User: The target is PSF2, a subunit of the GINS DNA replication complex, from Debaryomyces hansenii.

Target sequence: MVLPAHLQNSLMPSEVSFLAENEYITILPRYSMKKLELIGTKVPTLRGMRREKIPIWIAVILKSQDKCNIVPPEWLNLIYLKEKYEEELKQPHKFSVLPWNWLEISKILLNKAADDLSDPTHQLRSIIQDLREIRLVKSRKGLKELNESNIQLDGLSLLEINELRPFVLTVMNKLRQLHESVNTKTDRGTGNDQDDDMYHDVSDNE

Starting minibinder: SEEKRRELYMYKDRAERALSDFVIELRKLMRRGASQEEMERLFRDFQRYFNEQLSKIHEVLKRN

Where does the binder sit?

Reply: Its two helices cover a largely hydrophobic site, running from target Leu19 and Trp100 past Leu153 and Ile161 to Met172, with Arg165 and Arg176 adding positive charge. All structures and binding changes here are computed predictions, not measurements.

User: The first trial combines R5A, R6H and Q36M. Should it bind worse than the start?

Reply: No, it is predicted to bind better and becomes the working design. Binder Met36 trades glutamine's hydrogen bond to the target Leu19 backbone for packing against Leu19 and Glu23, keeping Asn22. Binder Ala5 loses arginine's hydrogen bond to target Asn183 but meets Val182, while binder His6 grazes target His179. No single mutation can take the credit.

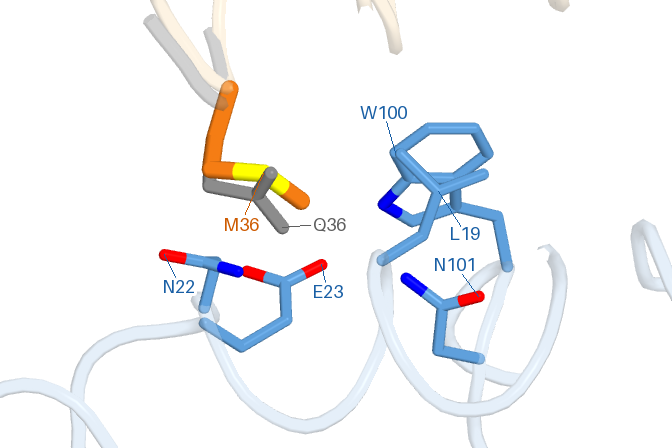
Q36M near target Leu19, Asn22 and Glu23, with the old side chain gray, the new one orange and target residues blue. Dashes in these pictures mark polar contacts in a single prediction; the text counts only contacts that most of the models share.

User: Does E2L weaken or strengthen the grip?

Reply: It slightly weakens the predicted grip and is dropped. The glutamate only brushes target Val182 and Asn183, whereas leucine rests against Val182 and Thr186. Elsewhere, binder Ser20 and Val23 lose contacts with target Asn9, which may offset that gain.

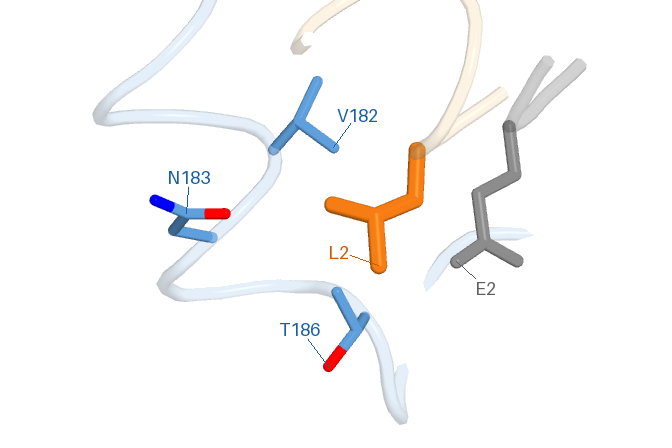
E2L beside target Val182, Asn183 and Thr186.

User: True or false: with F22V, L54I and S55H, binding falls short of the working design.

Reply: True, predicted binding is far worse. Binder Val22 loses phenylalanine's contact with target Leu158. Isoleucine at 54 only skims target Leu143 and Leu153, where leucine packs, and histidine at 55 keeps the hydrogen bond to target Asn150 but not Gln152. Looser hydrophobic packing is a plausible cause.

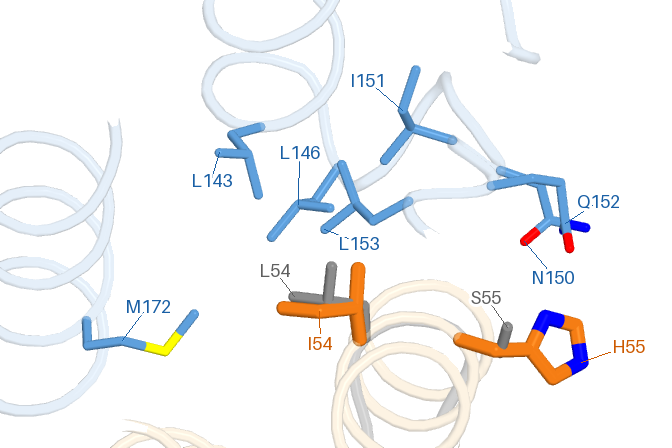
L54I and S55H among target Leu143, Asn150, Gln152 and Leu153.

User: Should E2T, H58T and K62Y together bind worse than the working design?

Reply: Yes, far worse in the prediction, which cannot place the binder reliably. Of the replaced residues, only His58 is well engaged, hydrogen bonding to the backbone of target Leu146 and Ser149. Its removal is the likeliest cause, though it is not tested alone.

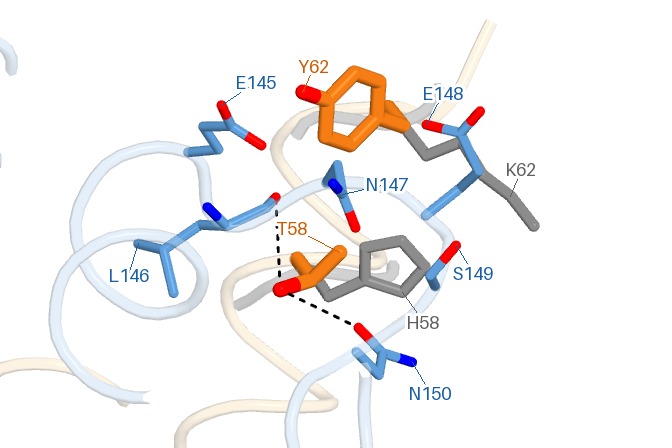
H58T and K62Y with target Leu146, Asn147 and Ser149.

User: Do L19F, M36H and H58N tighten or loosen the hold?

Reply: They greatly loosen the modelled hold. At binder position 19, contact shifts from target Val168 to Ile161 and Arg165. Histidine at 36 gives up target Leu19 and Asn22 for Trp100. Asparagine at 58 preserves the backbone hydrogen bonds but no longer lies against target Glu148 and Ser149. Any of these shifts could contribute.

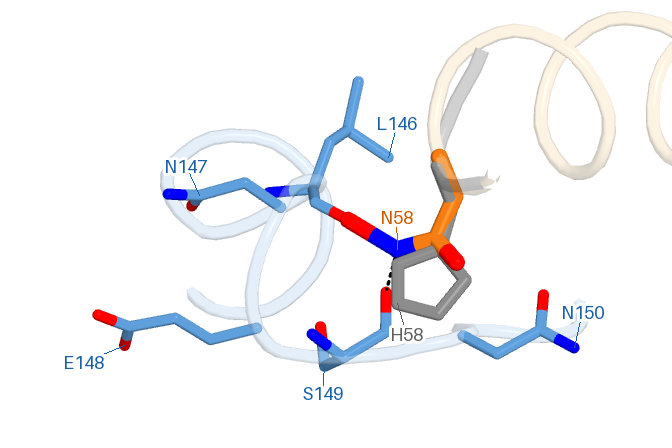
H58N beside target Leu146, Ser149 and Asn150.

User: True or false: Y9Q, F43H and F50K leave the binder binding less well.

Reply: True, it is expected to bind far less well, and its placement is uncertain. In the working design, binder Tyr9 meets target His179, binder Phe43 nestles among target Trp100, Leu158 and Ile161, and binder Phe50 covers target Leu153 and Val168. Polar or charged replacements probably suit those hydrophobic patches poorly.

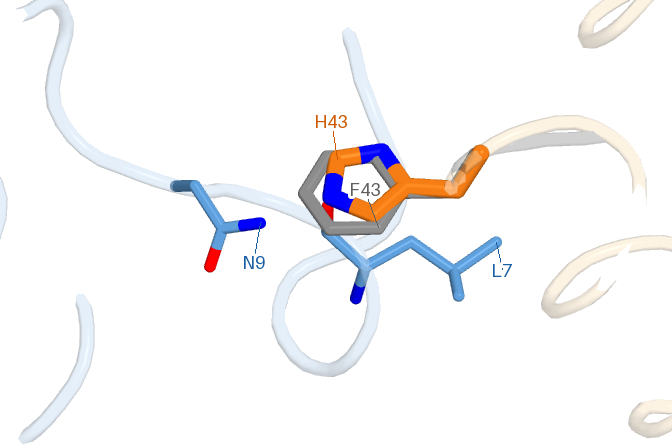
F43H with target Leu7 and Asn9, the old binder laid onto the new pose.

User: Should the variant with M39W, F43S and S55Y bind worse?

Reply: Yes, predicted binding drops sharply, with no dependable bound arrangement. Serine removes the binder's Phe43 ring, tryptophan adds bulk where methionine meets target Leu19, and tyrosine replaces a serine bonded to target Asn150 and Gln152. This trial cannot separate their effects.

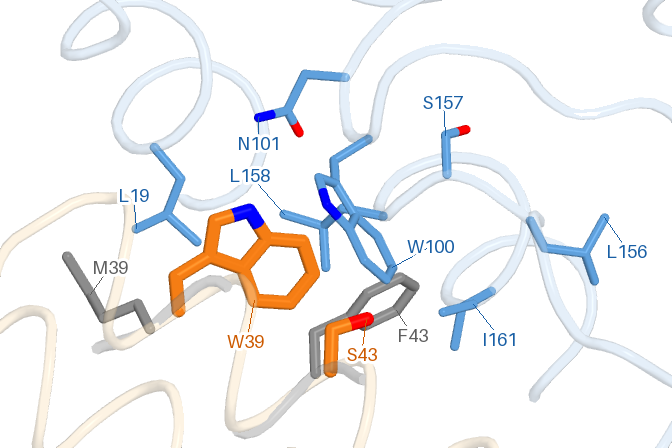
F43S and M39W with target Leu19, Trp100, Leu158 and Ile161.

User: Does M39Y alone weaken or strengthen binding?

Reply: It weakens predicted binding, so methionine stays. Tyrosine keeps target Leu19 and adds Phe18 and Trp100, while binder Ser20 loses its hydrogen bond to target Asn9. The ring may be too bulky to seat well, but the contacts do not settle this.

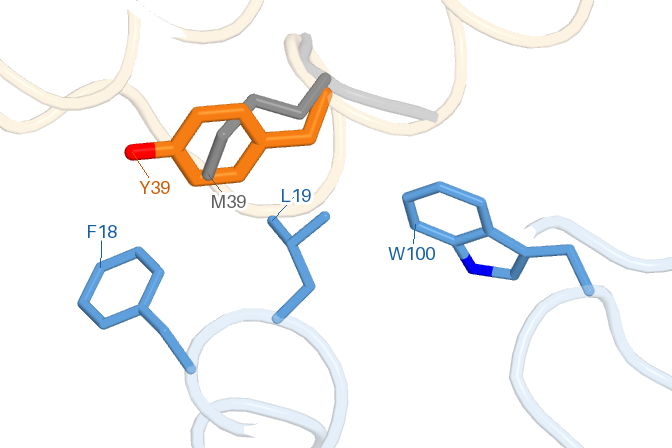
M39Y among target Phe18, Leu19 and Trp100.

User: True or false: with S20D, the binder no longer holds as well.

Reply: False, it is predicted to bind slightly better, and S20D joins the working design. Aspartate gives up serine's hydrogen bond to target Asn9 but still touches it, and forms a salt bridge with target Arg165. The charge pairing probably just outweighs the lost bond.

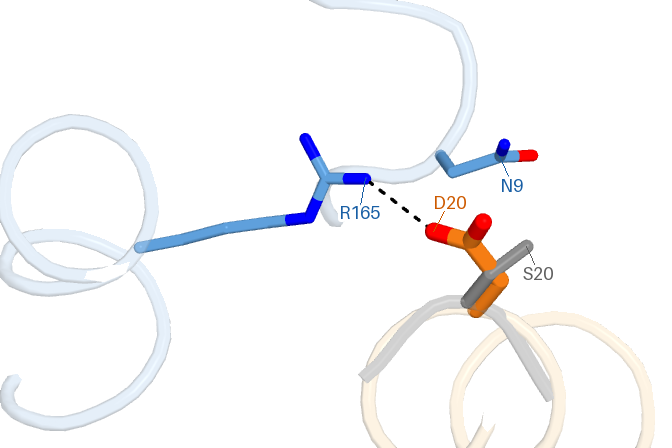
S20D with target Asn9 and Arg165.

User: Should M36V bind worse than this working design?

Reply: Yes, slightly worse by prediction, so it is not kept. Valine retains target Asn22 and Glu23 but misses Leu19, suggesting that methionine's longer reach is useful.

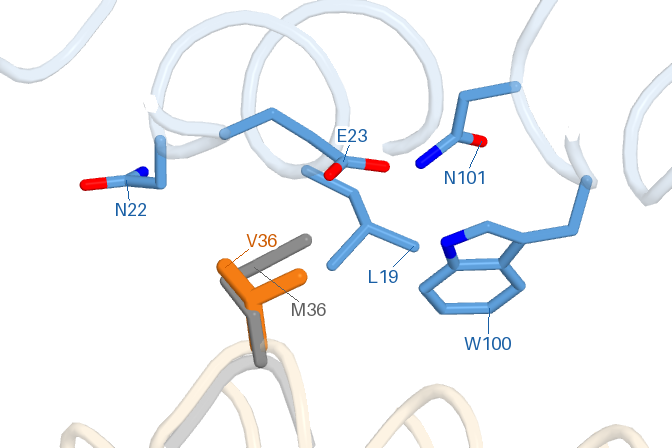
M36V near target Leu19, Asn22 and Glu23.

User: Does Y9H strengthen or weaken the grip?

Reply: Neither, the computed grip is essentially unchanged, and tyrosine stays. Histidine keeps target Arg176 and loses His179, while binder Asp13 gains a salt bridge to target Arg176. These changes may balance out.

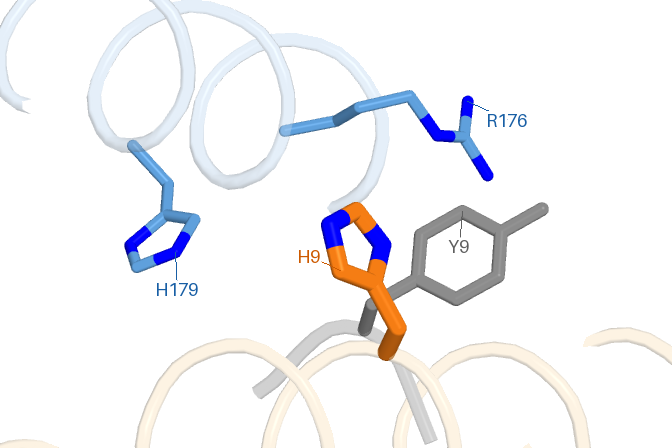
Y9H beside target Arg176 and His179.

User: True or false: R27H, M39R and F43W together reduce binding.

Reply: True, the predicted loss is large, and no trustworthy placement emerges. The mutations remove binder Arg27, which forms a salt bridge with target Glu15, put a charge where methionine touches target Leu19, and enlarge the ring facing target Trp100. Each could be harmful.

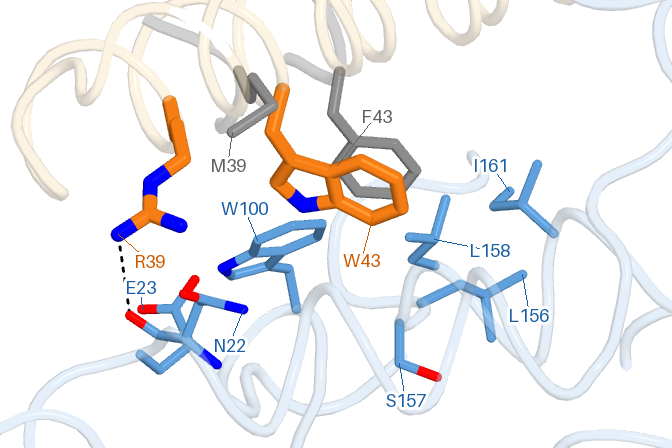
F43W and M39R with target Glu23, Trp100 and Leu158.

User: Should L26M bind worse than the working design?

Reply: No, it is predicted to bind about the same, and leucine stays. Methionine exchanges contact with target Leu11 for Leu19 and Trp100, apparently an even hydrophobic trade.

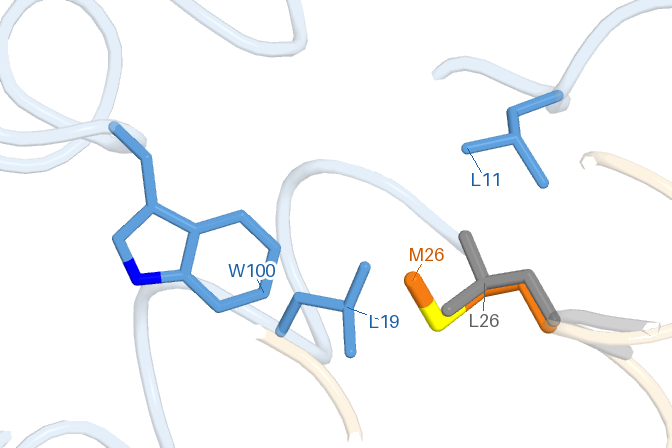
L26M among target Leu11, Leu19 and Trp100.

User: Does K12I loosen or tighten the hold?

Reply: It tightens the predicted hold and is carried forward. Both side chains lie against target Met172, Leu175 and Arg176. Isoleucine likely suits the first two better and avoids a positive charge beside the arginine. Binder Leu8 also gains contact with target His179.

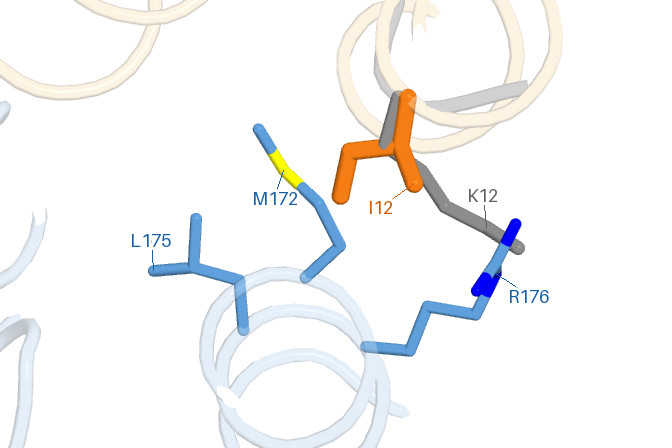
K12I with target Met172, Leu175 and Arg176.

User: True or false: S55Y alone makes the working design bind less well.

Reply: False, it is expected to bind about as well, though serine stays. Packing against target Asn150 seems to compensate for the lost hydrogen bonds to Asn150 and Gln152. This points to M39W, F43S or both as the trouble in the earlier combination.

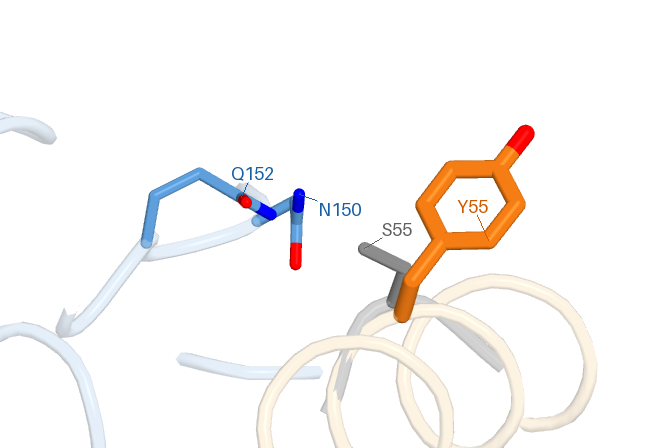
S55Y beside target Asn150 and Gln152.

User: Should the L26F variant bind worse?

Reply: No, predicted binding is about level, and it is not adopted. Phenylalanine keeps leucine's contacts with target Leu11 and Leu19 and adds Leu158. The position seems to accept several hydrophobic shapes.

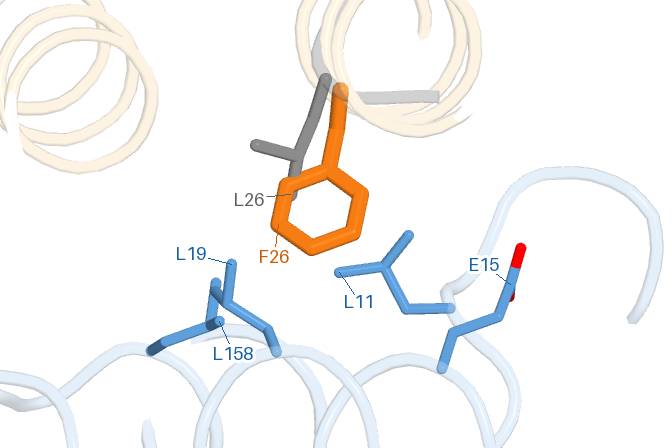
L26F among target Leu11, Leu19 and Leu158.

User: Which design is best overall?

Reply: The one carrying R5A, R6H, K12I, S20D and Q36M. It is predicted to bind far better than the start, with a confidently modelled interface.

Final sequence: SEEKAHELYMYIDRAERALDDFVIELRKLMRRGASMEEMERLFRDFQRYFNEQLSKIHEVLKRN

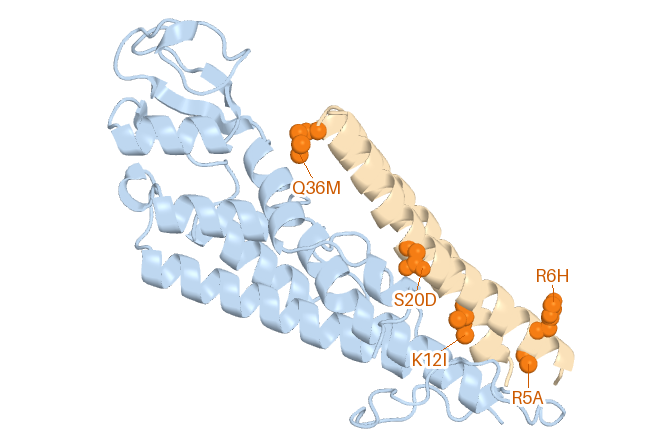
The final complex, with the target pale blue, the binder pale orange and side chains that differ from the start as orange spheres.

User: What does this target want from a binder?

Reply: The predictions favor a hydrophobic core: binder Phe22 and Phe43 against target Leu158, and binder Phe50 and Leu54 against target Leu153. Around it, binder Arg27 pairs with target Glu15, and binder His58 bonds to a target loop's backbone. Variants replacing these fare far worse, although each carries several mutations.

Single mutations support a hydrophobic side chain at binder position 12 and, more modestly, an acid at 20 facing target Arg165 and a long methionine at 36. Positions 9, 26 and 55 tolerate the single changes tried. The predictions argue against a bulky ring at 39 and, less directly, against making the core smaller or more polar.